Biochemist: A methionine on a target helix meets two loops of our starting nanobody. The target is a methylated-DNA–protein-cysteine methyltransferase from the Bacteroidota/Chlorobiota group, possibly just one domain.

Target: MTETIFYKGIVKSPVGNLEITATDKGVRRIEFLDEPITRIYEMNSQVQKCKQQLQEYFKGTRKLFTIDLDLQGTEFQKLVWMSLLTIPYAVTVSYKFIAKMVGDPNAVRAVGMANNKNNIPIIIPCHRIVGNKGSLTGYAGGLWRKDWLINHELEYSNSEKQLNLF

Starting nanobody: QVQLVESGGGLVQAGGSLRLSCAASGFISGNAILWWYRQAPGKEREWVAAIYIATGKTWYADSVKGRFTISRDNAKNTVYLQMNSLKPEDTAVYYCNVILVGPNYSAEEYWGQGTQVTVSA

In silico complex, binder last:
């Protein structure tokens, strides 16, 4: 008996409805939805905690997520995502910065691809990685969501924007 | 389980120097970045310097580049911020900060209590 049981929940947000998918190990996926969900979801404690923390994030009161994650991906993808988890609220870094952290400064394009395949946006802050001079160069949920998230964090930090400081 | 303690702050005249310390108790993995932040009166907290623990690579905000130097002593589990050519605008409480990622990819953030730096005109 090895079937994985999935639990789900919905969070309304300024960037649209968010569907949370989790296992007993942690949150596995956050998806941006364009339309309402009519199904009744079965939540577990992981989904409930994630929903609460996302609500706090969008209110501007939460700056760090303390959610267990059930990451699915290649070893390189996980290394990129772990590196992103260490980037503070309202700080943005370059793709080259992350490439250096993962030990391959020449892997800038591969880092960008891993960033775009992030299954748990917002919590794994793929919106905090930007191109040269702060350009927005990709986001699986659309560039408007990336821009919104970056500016949201700056608003609640009251700090000057520090794009491409690394 | 990590505690960070800043020290080395004080009163100094403009043009002077101070060396801040951030002593860490507990384990800090090499895949962590230690950040120095400052918060001036009436302003929000801003970062000023960072060091990647695994390699010792450093980064600086434009406002302090060339004047501040971050370094570390692995034996003492301590990171230093050497502040030279101090200006009144550098007056602030200085904090160190680290975010650690556990085996379940859960992030935990640690801050020190801060050390006051006052630069008189």
């Amino acid at each position: 008996m090895t079937e994985t049981i999935f639990y789900k929940g919905i969070v309304k947000s300024p960037v649209g409805n968010l569907e949370i998918t989790a296992t007993d190990k942690g949150v596995r996926r956050i998806e941006f939805l364009d339309e309402p969900i009519t199904r009744i979801y079965e939540m577990n404690s992981q989904v409930q905690k994630c929903k609460q923390q996302l609500q706090e994030y969008f209110k501007g009161t939460r700056k760090l997520f303390t959610i267990d994650l059930d990451l699915q991906g290649t070893e390189f993808q996980k290394l990129v995502w772990m590196s992103l988890l260490t980037i503070p609220y309202a700080v943005t870094v370059s793709y080259k910065f992350i490439a250096k952290m993962v030990g391959d400064p020449n892997a800038v394009r591969a880092v960008g691809m891993a960033n775009n395949k992030n299954n748990i946006p917002i919590i794994i802050p793929c919106h905090r990685i930007v191109g040269n001079k702060g350009s927005l160069t990709g986001y699986a949920g659309g560039l408007w969501r990336k821009d919104w998230l970056i500016n949201h964090e700056l608003e609640y930090s009251n700090s000057e924007k520090q794009l491409n400081l690394f | 389980q990590v505690q960070l303690v800043e020290s080395g702050g004080g009163l100094v005249q403009a043009g002077g120097s101070l060396r801040l310390s951030c002593a860490a108790s507990g384990f800090i993995s090499g895949n962590a970045i230690l950040w120095w932040y400052r918060q001036a009166p009436g302003k929000e907290r801003e970062w000023v310097a960072a060091i990647y623990i695994a390699t010792g690579k450093t980064w600086y905000a434009d406002s302090v580049k060339g004047r501040f130097t971050i370094s570390r002593d692995n034996a003492k589990n301590t990171v230093y911020l050497q502040m030279n050519s101090l200006k009144p605008e550098d007056t602030a409480v200085y904090y160190c900060n680290v975010i650690l990622v556990g085996p379940n990819y859960s992030a935990e953030e640690y801050w020190g209590q801060g050390t006051q730096v006052t630069v008189s005109a």

Structural biologist: That is the target's Met101, numbering each chain sequentially. All structures and binding effects here are predictions, not experimental findings. Each round mutates the template, the best binder so far, and contact partners are target residues unless stated otherwise.

Biochemist: In CDR3, Ala107 rests against the target's Leu64. Does p.Ala107Ile enhance affinity?

Structural biologist: No, predicted affinity is diminished. No reliable pose emerges; perhaps a branched side chain lacks room here.

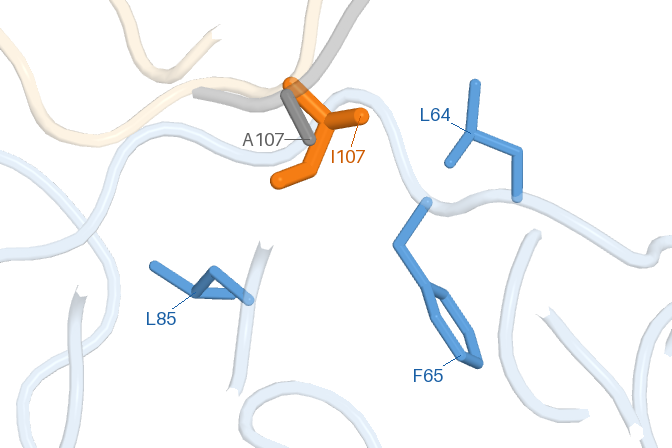
The p.Ala107Ile site near Leu64, with the old side chain gray, the new one orange and target residues blue. Dashes in these pictures mark polar contacts in a single prediction; the discussion ignores those that don't recur across predictions.

Biochemist: Tyr52 in CDR2 touches Met101 and hydrogen-bonds to its backbone, while Tyr105 in CDR3 covers Leu69, Leu71 and Met82. Which binds more strongly, p.Tyr52Ile/p.Tyr105Ile or the template?

Structural biologist: The template, as modelled. The variant's placement is uncertain, and either missing ring could be responsible.

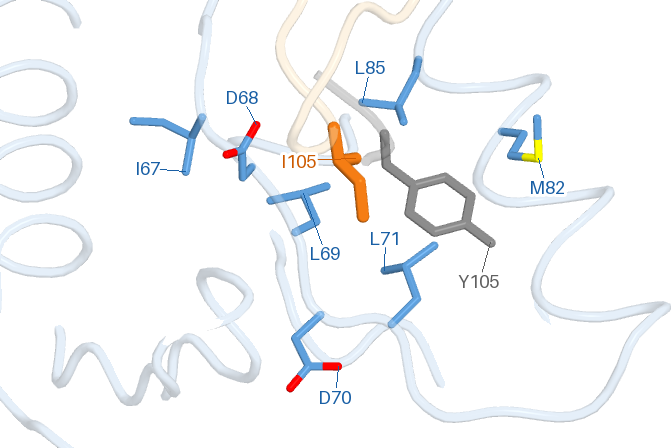
The p.Tyr105Ile mutation, laid onto the earlier pose, near Leu69, Leu71 and Met82.

Biochemist: CDR3's Ile99 contacts Leu64, Thr86 and Pro88. Does p.Ile99Leu bind more or less avidly?

Structural biologist: Less avidly, the prediction says, with no dependable pose. These residues are isomers, so shape may matter.

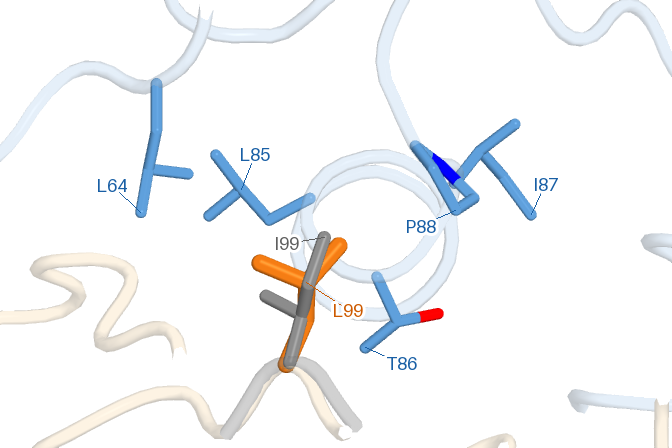
The p.Ile99Leu site near Leu64, Thr86 and Pro88.

Biochemist: Also in CDR3, Val101 leans on Leu85, and Ser106 grazes Thr66, Ile67 and Asp68. Would p.Val101Thr/p.Ser106Gln hold more firmly?

Structural biologist: No, less firmly by prediction, and its position is unresolved. A hydroxyl beside leucine or a bulkier glutamine might be the cost.

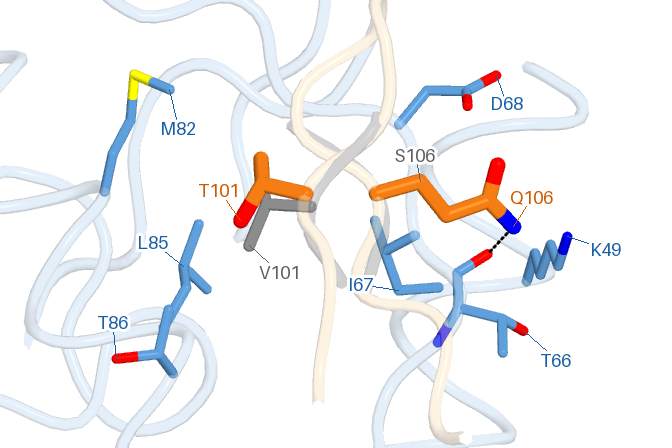
The p.Val101Thr/p.Ser106Gln sites near Leu85, Thr66, Ile67 and Asp68.

Biochemist: Is binding enhanced by p.Val101Met alone, at that Leu85 contact?

Structural biologist: No, computed binding is diminished. The pose is uncertain, but being hydrophobic seems insufficient here.

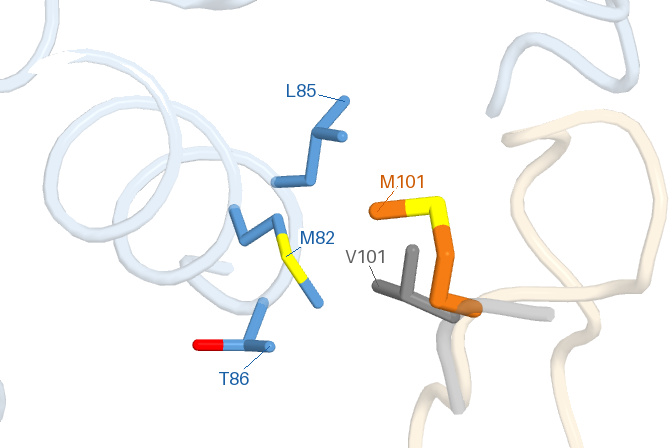
The p.Val101Met mutation, laid onto the earlier pose, near Leu85.

Biochemist: Would p.Tyr105Trp, over Leu69, Leu71 and Met82, disrupt binding?

Structural biologist: Yes, it is expected to weaken it. No convincing arrangement appears; the larger ring may fit poorly.

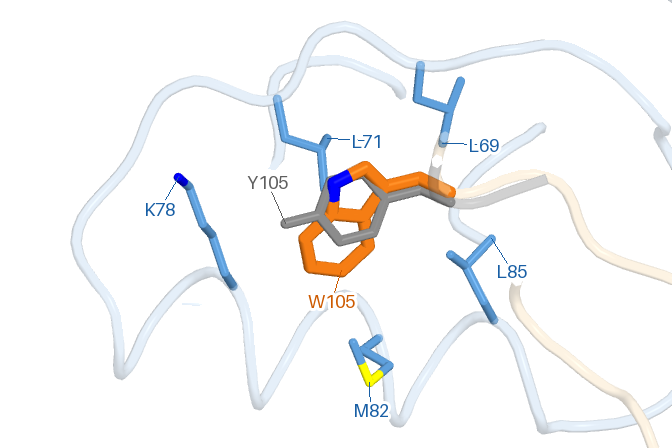
The p.Tyr105Trp site near Leu69, Leu71 and Met82.

Biochemist: CDR2's Ile53 has no steady contact. CDR3's Asn104 touches Asp68 and pairs backbones with Leu69. Does p.Ile53Tyr/p.Asn104Gly improve affinity?

Structural biologist: No, predicted affinity falls, without a trustworthy pose. Glycine could loosen the backbone pairing, though the tyrosine may also contribute.

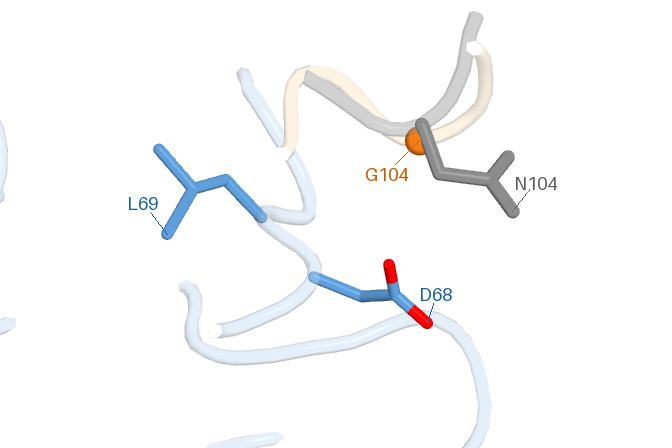
The p.Asn104Gly site near Asp68 and Leu69.

Biochemist: Ile33 in CDR1 sits against Phe97 and Met101. How does p.Ile33Tyr rank against the template?

Structural biologist: The variant appears stronger in the model and becomes the template. Tyrosine keeps both contacts and reaches Thr86 and Ile87, which may explain the gain. The binder's Glu109 also meets Leu64, although its Tyr52 loses the Met101 hydrogen bond and its Ile99 leaves Thr86.

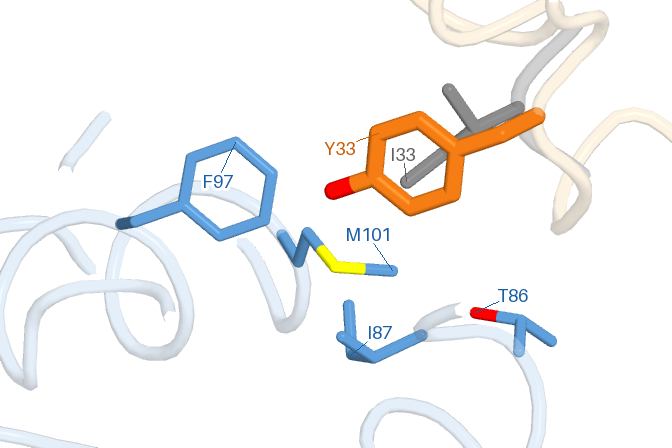
The p.Ile33Tyr site among Thr86, Ile87, Phe97 and Met101.

Biochemist: Glu108 in CDR3 only brushes Leu64. Is p.Glu108Pro more or less avid?

Structural biologist: Far less avid, as computed, with no credible pose. Proline restricts the backbone and removes an amide hydrogen, possibly distorting the loop.

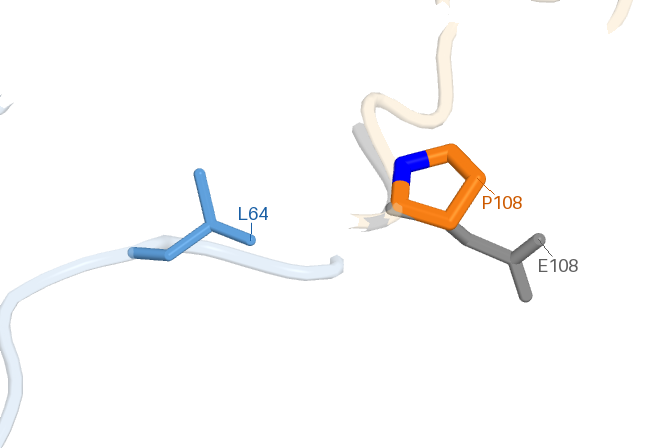
The p.Glu108Pro mutation, laid onto the earlier pose, near Leu64.

Biochemist: Tyr52 still touches Met101. Would p.Tyr52Phe/p.Glu108Pro, with that same proline, grip more firmly?

Structural biologist: No, the predicted grip is far weaker and the pose unsettled. Proline alone does that too, so we learn little about phenylalanine.

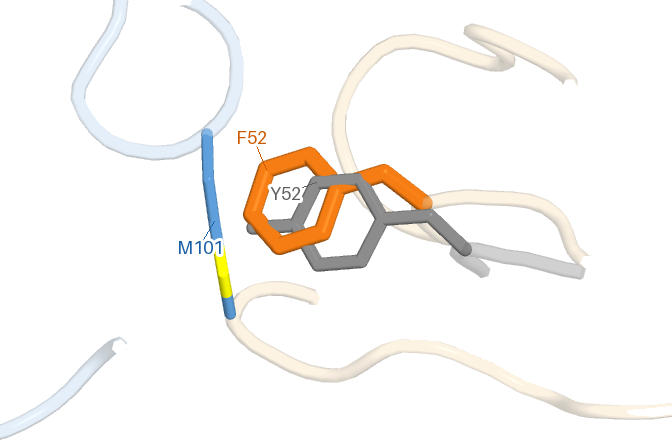
The p.Tyr52Phe site beside Met101.

Biochemist: Tyr33 spans Thr86, Ile87, Phe97 and Met101, while Asn104 meets Asp68 and Leu69. Does p.Tyr33Thr/p.Asn104Thr enhance binding?

Structural biologist: Yes, greatly in the prediction, making it the template. Thr33 touches Thr86 and hydrogen-bonds to its backbone; Thr104 keeps its predecessor's contacts and adds a hydrogen bond to Asp68. The binder's Trp35 gains Ile87 and a bond to Thr86's backbone, and its Asn31 reaches Met82. Its Lys57 no longer has its charge close to Lys100, though its Ile99 loses Leu64. The new hydrogen bonds plausibly help, but neither mutation can take sole credit.

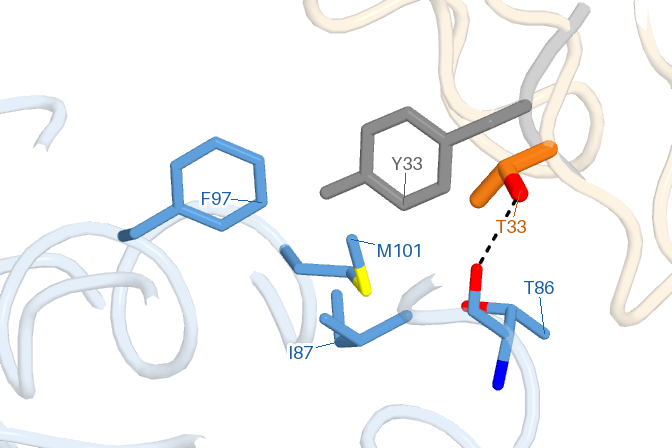
The p.Tyr33Thr site near Thr86, Ile87, Phe97 and Met101.

Biochemist: CDR2's Lys57 lies against the target's Lys100. Would p.Lys57Ala disrupt binding?

Structural biologist: No, it enhances modelled binding and is carried forward. Alanine keeps the contact, perhaps more comfortably without length or positive charge. The binder's Thr33 trades its packing and backbone bond at Thr86 for a bond to that side chain. Its Trp47 exchanges Val91 for Leu165, and its Tyr52 gains Ser83.

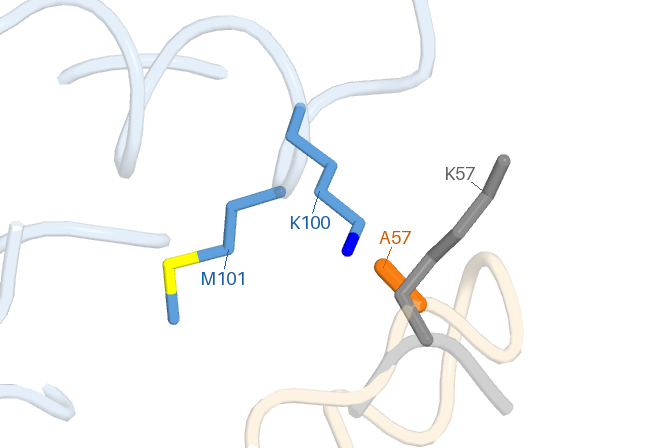
The p.Lys57Ala site beside Lys100 and Met101.

Biochemist: Back at Val101, against Leu85, does p.Val101Trp raise affinity?

Structural biologist: No, predicted affinity drops sharply. The binder docks differently, with tryptophan bonding to Thr86's backbone and touching Thr86, Ile87, Pro88, Val91, Val93 and Phe97. Despite those contacts, it is probably too bulky for the original seat.

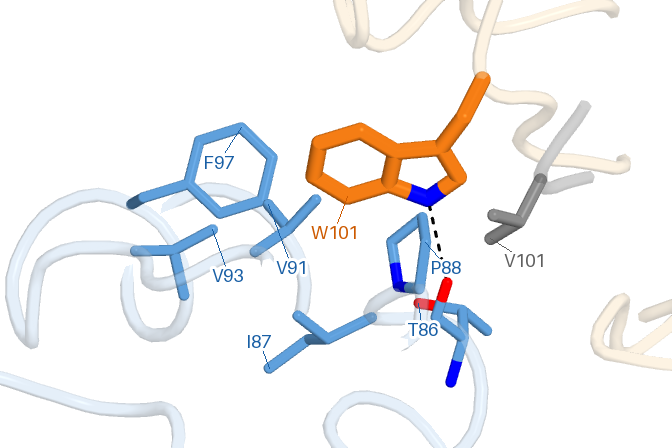
The p.Val101Trp mutation near Thr86, Pro88, Val91 and Phe97, with the old binder laid onto the new pose.

Biochemist: Tyr105 still covers Leu69, Leu71 and Met82. Which is stronger, p.Tyr105Arg or the template?

Structural biologist: The template, by a wide computed margin. The pose shifts and arginine merely skims Val91. The binder's Glu44 loses Ser159 and Glu160, and its Trp47 loses Leu165. A charge presumably suits that hydrophobic patch poorly.

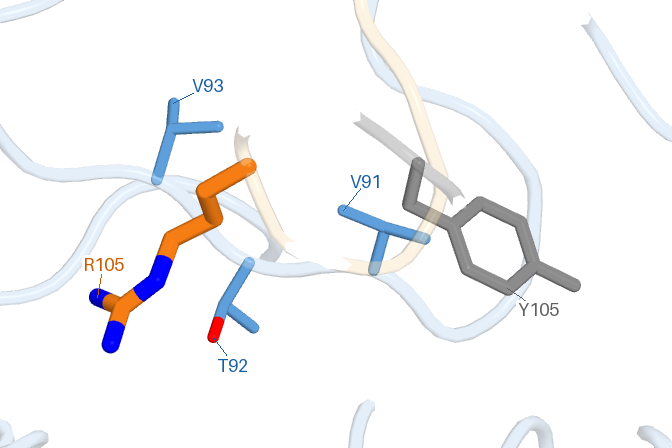
The p.Tyr105Arg mutation near Val91, with the old binder laid onto the new pose.

Biochemist: Next door, Thr104 bonds to Asp68 and Leu69's backbone. Does p.Thr104Tyr/p.Tyr105Phe bind more or less avidly?

Structural biologist: Much less avidly, by prediction. Phe105 keeps the same partners, and Tyr104 keeps its packing and backbone pairing but loses the Asp68 hydrogen bond. The binder's Trp35 loses its Thr86 bond, while its Trp47 and Tyr52 leave Leu165 and Ser83. The lost bonds may matter, but the mutations cannot be separated.

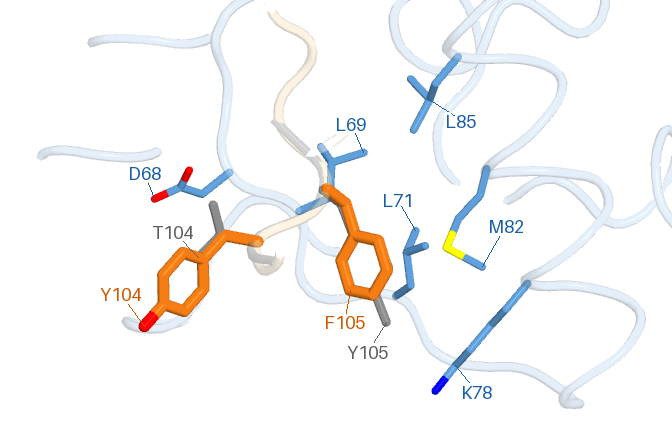
The p.Thr104Tyr/p.Tyr105Phe sites near Asp68, Leu69, Leu71 and Met82.

Biochemist: Ala57 touches Lys100. Would p.Ala57Ser hold on more firmly?

Structural biologist: No, far less firmly in the model. Serine hydrogen-bonds to Lys100's backbone, but the binder's Trp35 loses Ile87 and its Thr86 bond, and its Glu44 stops packing against Ser159. The new bond may pull the binder out of register.

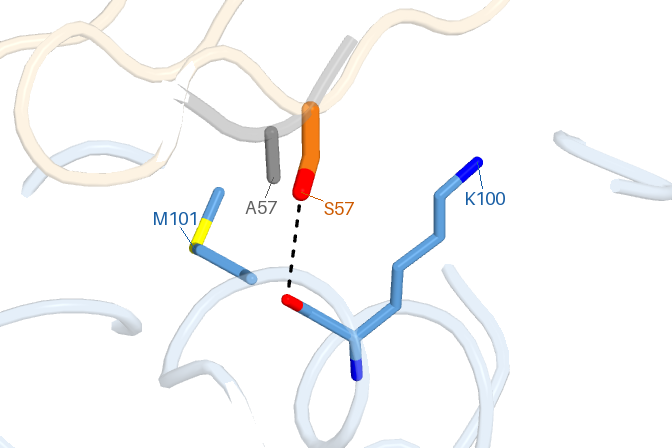
The p.Ala57Ser site beside Lys100 and Met101.

Biochemist: CDR2's Thr55 bonds to Met101's backbone and touches Val102. Is binding enhanced by p.Thr55Lys?

Structural biologist: No, predicted binding is essentially unaltered, so the template stays. Lysine keeps Val102 without the hydrogen bond, and the binder's Tyr52 loses Ser83. Both lost contacts seem dispensable.

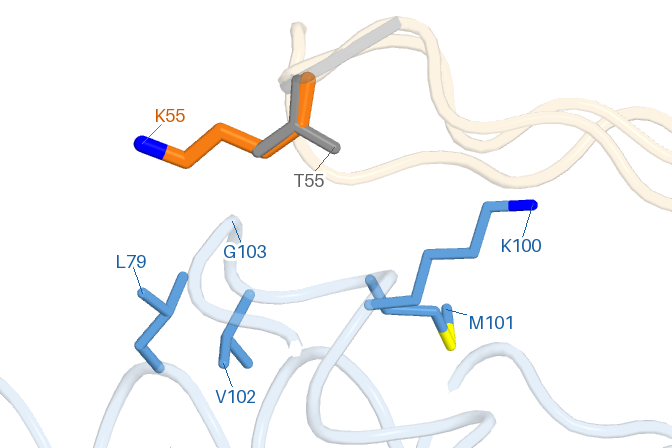
The p.Thr55Lys site near Met101 and Val102.

Biochemist: Would p.Tyr105Val, on the Leu69, Leu71 and Met82 patch, disrupt binding?

Structural biologist: Yes, severely, as computed. Valine retains both leucines but misses Met82, and the binder's Tyr52 leaves Ser83. It is probably too short to span the patch.

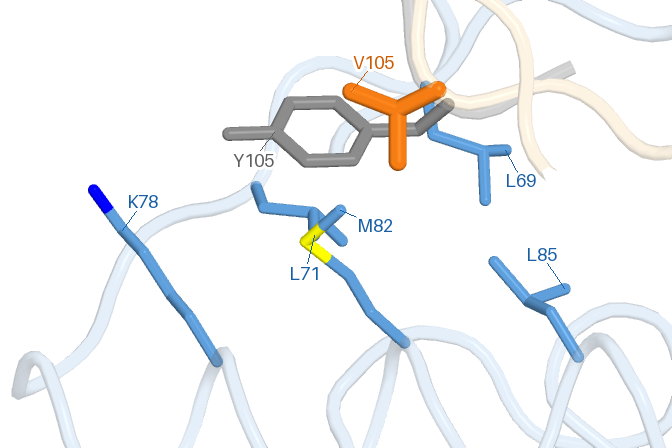
The p.Tyr105Val site near Leu69, Leu71 and Met82.

Biochemist: Which design comes out best overall?

Structural biologist: The one carrying p.Ile33Thr/p.Lys57Ala/p.Asn104Thr. It is predicted to bind far better than the start, with a confidently modelled interface.

Final nanobody: QVQLVESGGGLVQAGGSLRLSCAASGFISGNATLWWYRQAPGKEREWVAAIYIATGATWYADSVKGRFTISRDNAKNTVYLQMNSLKPEDTAVYYCNVILVGPTYSAEEYWGQGTQVTVSA

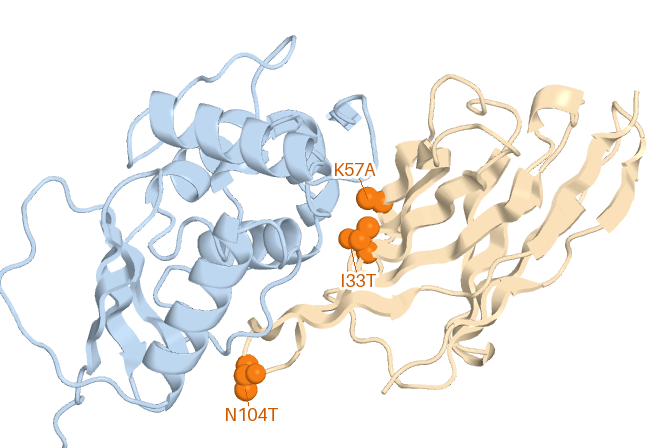
The final complex, with the target pale blue, the binder pale orange and side chains differing from the start as orange spheres.

Biochemist: So what does this target want from a binder?

Structural biologist: The predictions favor closely fitted hydrophobic side chains in CDR3: Tyr105 across Leu69, Leu71 and Met82, compact Val101 on Leu85, Ile99 on Thr86 and Pro88, and small Ala107 on Leu64. As a pair, threonines at binder positions 33 and 104 do well, hydrogen-bonding to Thr86 and Asp68. Position 57 prefers small, nonpolar alanine beside Lys100, while position 55 tolerates lysine.

Binder aromatics carry much of the rest: Trp35 at Thr86 through Pro88, Tyr52 at Met101, Trp59 at Phe97, Lys100 and Met101, and Trp47 at Leu163 and Leu165, though none is varied alone. The predictions argue against proline at binder position 108, extra bulk at 101 or 107, and charged, shorter or larger replacements for Tyr105. They also disfavor gaining a local contact at the expense of the wider fit.